The target is the helicase C-terminal domain of DEAD-box ATP-dependent RNA helicase 41 from rice (Oryza sativa subsp. japonica).

Target sequence: SVKQVVIWVESKQKKQKIFEIMTSKQHFKPPAVVFVSSRIGADLLSEAITVATGLKVVSIHGDKTMNERRESLRRFLTGEVSVVVCTGVLGRGMDLLKVRQVILFDMPNSIDEYVHQVGRASRMGVEGMAIVFVNEEDRNLFRELVQILKTAGAPIPRELANSK

Starting minibinder sequence: MKKAKRMFKRFLKNKKNRKQLEKFAKLLKKELGIDLDEIDADNMSDEEFKNFLSTVFFEAFLSDDFTDDFLGKLLEILKEGFR

All structures and binding effects described here are computed predictions, not measurements.

## Candidate 1

Problem: What happens when the binder takes L62M in helix 3 and D64E in the following loop?

Solution: Predicted affinity rises, and this becomes the working design. M62 lies against target K15 and F19, as leucine did. E64 keeps the salt bridge to target K15 and also packs against it and K12, while binder F61 loses touch with F19. Glutamate's longer reach may help, but neither edit is tested alone.

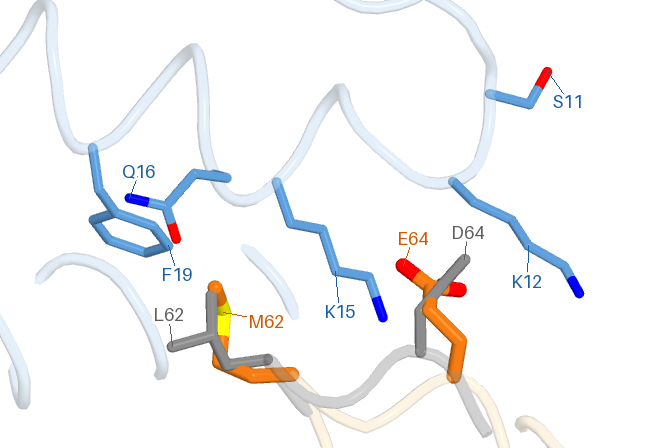
L62M and D64E near target K12, K15 and F19, with old side chains gray, new ones orange and target residues blue. In every panel, a dashed line is a polar contact in that particular model; the text follows the consensus of the predictions, so the two can differ.

## Candidate 2

Problem: How does the binder fare with F61D in helix 3 and K79T in helix 4?

Solution: Predicted affinity falls sharply, and no reliable complex emerges. In the working design, F61 nestles among target K15, L44, L45 and A48, its backbone hydrogen-bonding to K15, whereas K79 only grazes target E47. Putting a charge in that largely nonpolar pocket is the likelier cause.

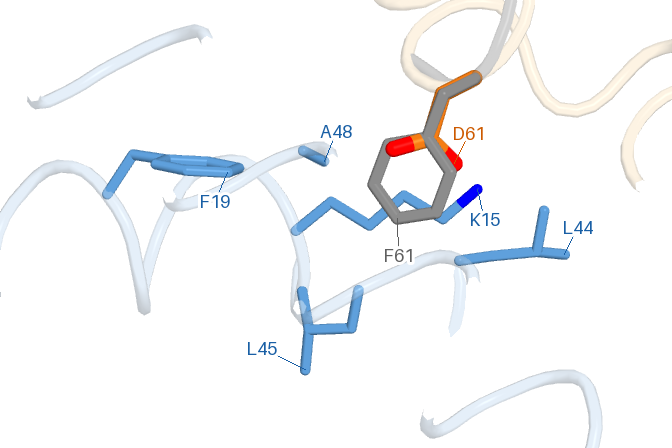
F61D overlaid on the earlier pose, near target K15, L44, L45 and A48.

## Candidate 3

Problem: What follows from D68N and L71K, both in helix 4?

Solution: The candidate underperforms badly in silico, and its placement is uncertain. Binder D68 normally rests on target I40 and L44, and L71 on L44. Lysine plausibly suits this greasy surface poorly, though losing aspartate's charge may also matter.

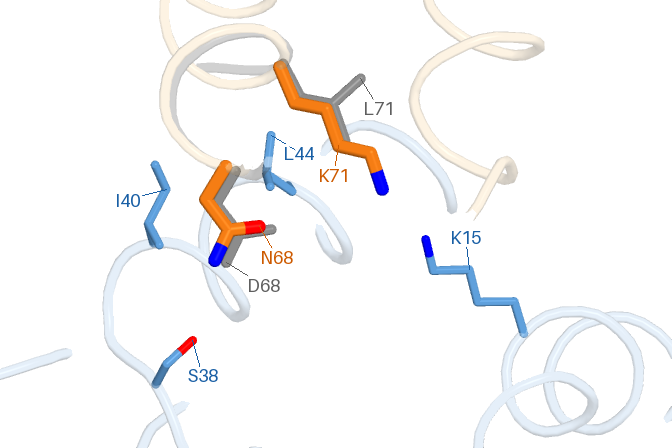
D68N and L71K overlaid on the earlier pose, near target I40 and L44.

## Candidate 4

Problem: What do F58M and M62L do in helix 3?

Solution: They are predicted to weaken binding greatly. Binder F58 covers target F19, A48, V51 and A52; methionine no longer reaches A52. L62 keeps target F19 but loses K15. Thinner coverage of this patch may explain the drop.

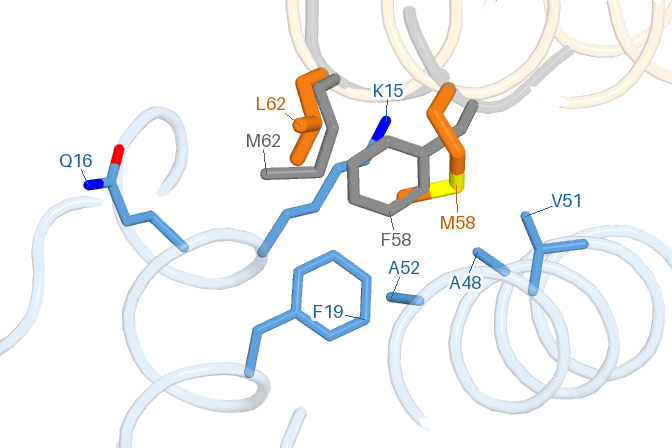
F58M and M62L beside target K15, F19, A48, V51 and A52.

## Candidate 5

Problem: How does helix 3 respond to S54R with F61M?

Solution: Predicted affinity falls steeply, leaving no dependable binding mode. The small S54, which touches target V51, becomes bulky and charged, and the pocket by target L44 and L45 loses the binder's ring. Flexible methionine may fill it poorly, but either edit could contribute.

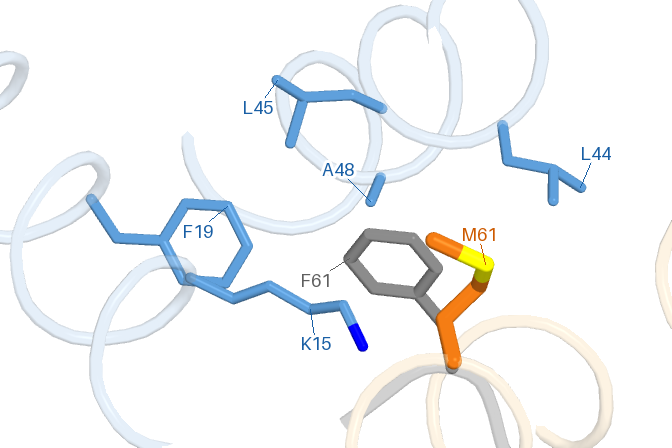
F61M with target K15, L44, L45 and A48.

## Candidate 6

Problem: What results from pairing F61I in helix 3 with L71F in helix 4?

Solution: This pair underperforms by a wide margin in silico, and the model cannot settle on a complex. Both original residues touch target L44. Their replacements are still hydrophobic, which suggests that shape matters as well as greasiness.

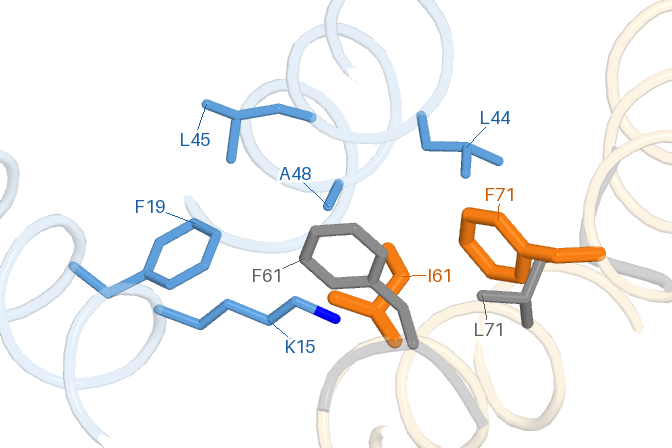
F61I and L71F overlaid on the earlier pose, near target K15, L44, L45 and A48.

## Candidate 7

Problem: What is the effect of L71I and L75F in helix 4?

Solution: Binding is predicted to weaken severely, with no trustworthy arrangement of the chains. Both binder leucines meet target L44, and L75 also lies against D43 and E47. Branching near the backbone at 71 or a rigid ring at 75 could spoil that fit.

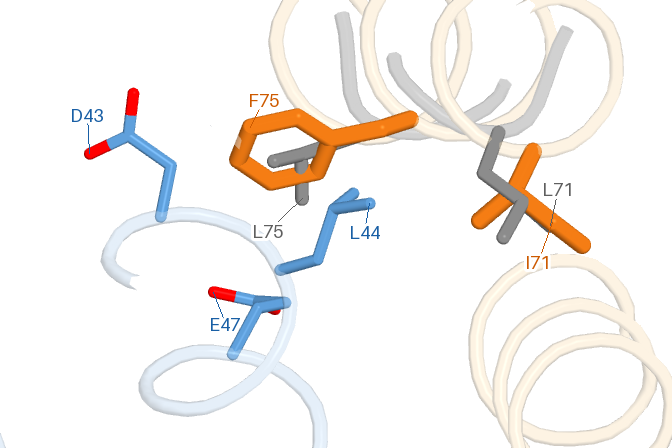
L71I and L75F beside target D43, L44 and E47.

## Candidate 8

Problem: What happens when S54R in helix 3 is combined with L71I in helix 4?

Solution: Predicted affinity falls. R54 still touches target V51 and I71 still touches target L44, so the contacts do not explain the loss. Because the complex survives both edits, F61M and L75F probably contributed to the larger drops in candidates 5 and 7.

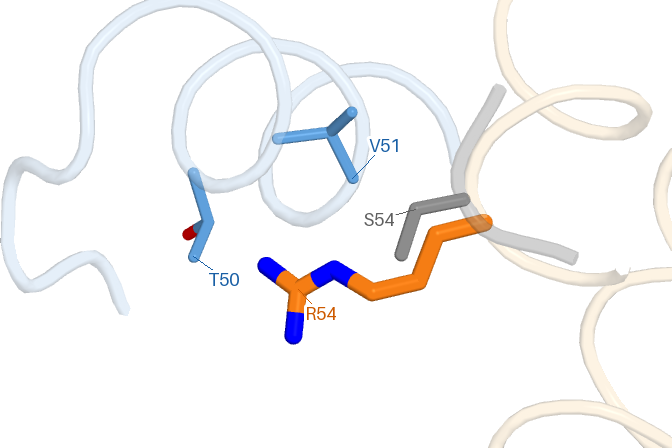
S54R next to target T50 and V51.

## Candidate 9

Problem: How do E64G in the loop and K79L in helix 4 affect the design?

Solution: It underperforms heavily in silico, and its docking becomes unreliable. Glycine cannot supply E64's salt bridge to target K15 or its packing on K12, and may loosen the loop. That seems costlier than losing K79's faint contact with target E47, though the edits are not separated.

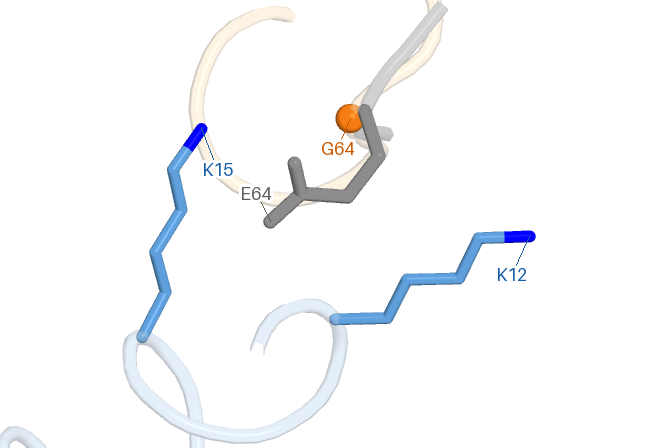
E64G near target K12 and K15.

## Candidate 10

Problem: What comes of F57Y in helix 3 and K79R in helix 4?

Solution: Predicted affinity is about the same, so the working design stands. Y57 preserves phenylalanine's packing on target L44, E47 and A48 and adds a hydrogen bond to the L44 backbone. R79 forms a salt bridge with E47 but sits near the positive target K64. Repulsion and the cost of shedding water may offset the new bonds.

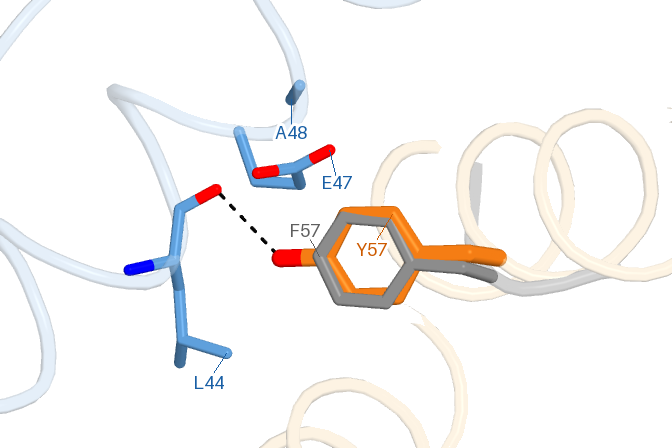
F57Y against target L44, E47 and A48.

## Candidate 11

Problem: How does the binder do with F58Y in helix 3 and D68L in helix 4?

Solution: Predicted affinity falls drastically, and no convincing complex forms. Tyrosine brings a hydroxyl to F58's nonpolar site among target F19, A48, V51 and A52, while leucine removes an acid beside target I40 and L44. Either could be responsible.

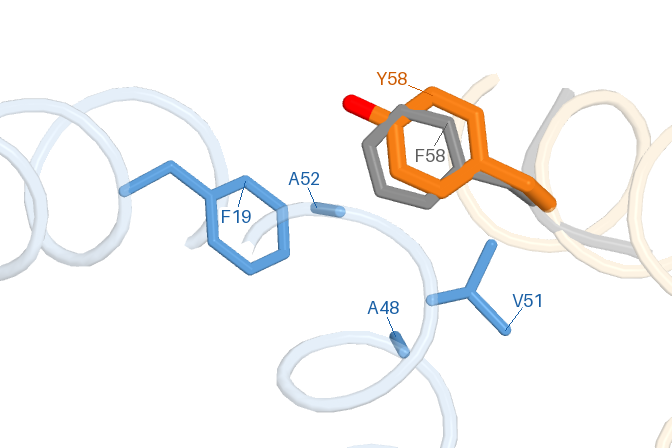
F58Y with target F19, A48, V51 and A52.

## Candidate 12

Problem: What do F61L in helix 3 and K79R in helix 4 do together?

Solution: They are predicted to weaken binding markedly, leaving the binder's position unresolved. K79R appeared without net harm in candidate 10, so suspicion falls on F61L. Leucine may be too small to replace the ring among target K15, L44, L45 and A48.

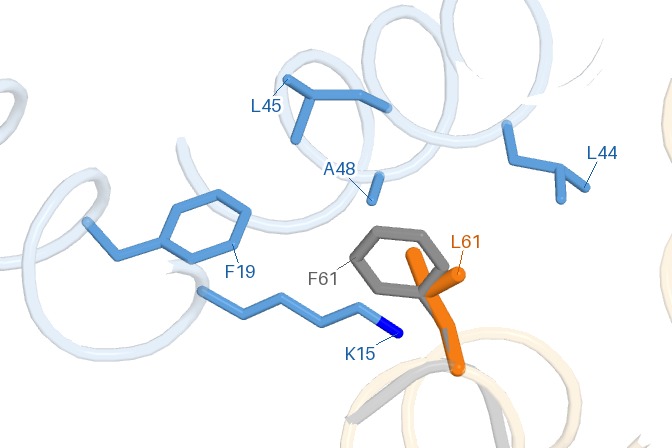
F61L overlaid on the earlier pose, near target K15, L44, L45 and A48.

## Candidate 13

Problem: What is the outcome of F61W in helix 3 with L78Q in helix 4?

Solution: The candidate underperforms in silico. W61 retains phenylalanine's contacts, and Q78 adds a hydrogen bond to target E47, which leucine simply packs against. Binder M62 gains target Q16, but F58 loses target V51, perhaps nudged by the larger ring. Only this aromatic replacement at 61 has preserved a well-defined complex.

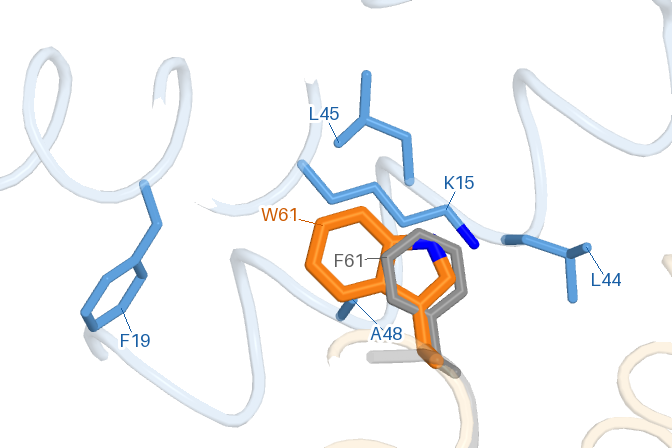
F61W among target K15, L44, L45 and A48.

## Candidate 14

Problem: Where do F58I in helix 3 and D68L in helix 4 leave the design?

Solution: Predicted affinity falls a long way, with no credible placement. Isoleucine may cover target F19, A48, V51 and A52 less well than F58 does. However, D68L, beside target I40 and L44, is shared with candidate 11 and could account for both losses.

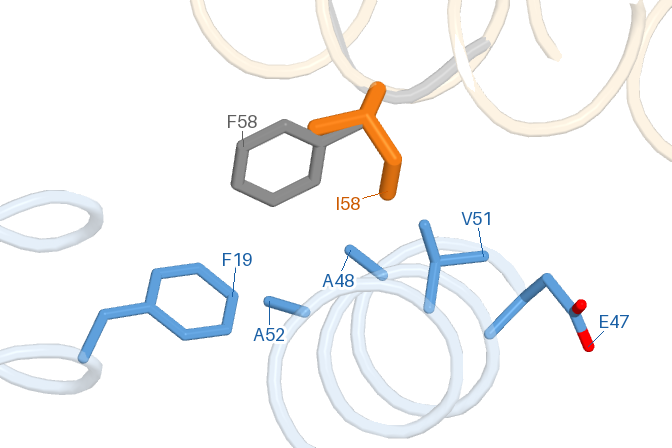
F58I overlaid on the earlier pose, near target F19, A48, V51 and A52.

## Candidate 15

Problem: What changes with E31K in helix 2 and E76A in helix 4?

Solution: The pair outperforms the working design in silico and is carried forward. Neither position touches the target consistently, before or after, so contacts offer no explanation. The binder's more positive charge or altered helix stability might play a part.

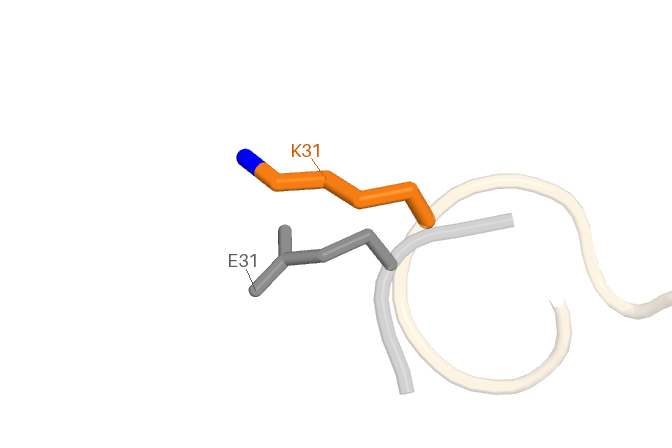
E31K, with no target residue close enough to be drawn.

## Candidate 16

Problem: What do G81A and F82K do at the end of helix 4?

Solution: They are predicted to strengthen binding, and both join the working design. Neither original residue has a lasting target contact. K82 now forms a salt bridge with target E47, while A81 stays clear of the target and may steady the helix. The credit cannot be divided between them.

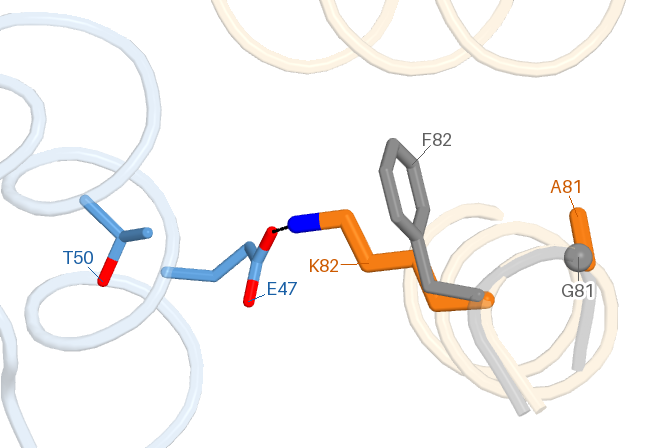
G81A and F82K near target E47 and T50.

## Candidate 17

Problem: How does the design respond to M44L in a binder loop and F57Y in helix 3?

Solution: Predicted affinity is essentially unchanged, and neither edit is kept. Binder position 44 makes no stable target contact with either side chain. Y57 again keeps the packing on target L44, E47 and A48 and hydrogen-bonds to the L44 backbone, without evident benefit.

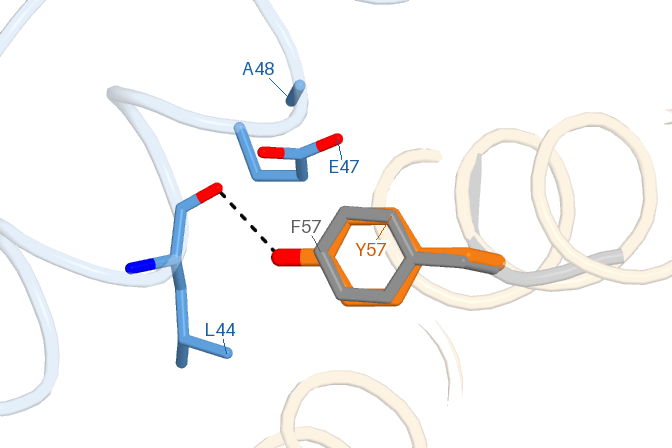
F57Y beside target L44, E47 and A48.

## What the target wants

The best design is candidate 16, carrying E31K, L62M, D64E, E76A, G81A and F82K. It far outperforms the start in silico, and its interface is modelled with confidence.

Final sequence: MKKAKRMFKRFLKNKKNRKQLEKFAKLLKKKLGIDLDEIDADNMSDEEFKNFLSTVFFEAFMSEDFTDDFLGKLLAILKEAKR

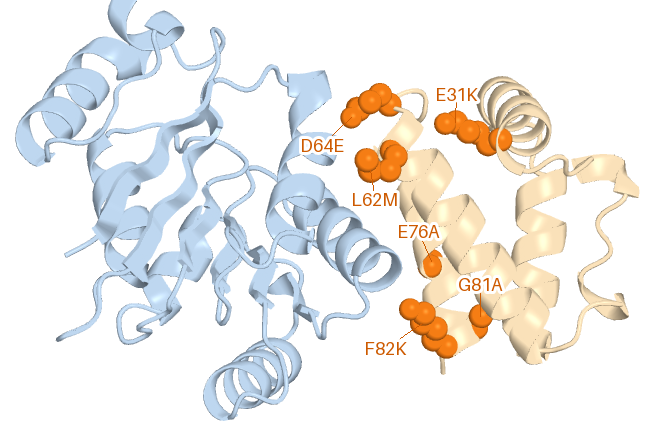
The final complex, with the target pale blue, the binder pale orange and side chains that differ from the start as orange spheres.

The predictions favor an aromatic core on binder helix 3: F61 against target K15, L44, L45 and A48; F58 over F19, A48, V51 and A52; and phenylalanine or tyrosine at 57 against L44, E47 and A48. Beside these, they favor a small S54 at target V51 and a flexible M62 at K15 and F19. On helix 4, they favor keeping D68 by target I40 and L44, and leucines at 71, 75 and 78 along the D43, L44 and E47 surface.

At the edges, the favored designs offer opposite charges, with binder E64 meeting target K15 and binder K82 meeting target E47. The predictions argue against replacing F58 or F61, especially with non-aromatic residues, disturbing the helix 4 leucines, or removing the acids at 64 and 68, although all these lessons come from paired edits. An added hydrogen bond or salt bridge does not by itself ensure higher predicted affinity.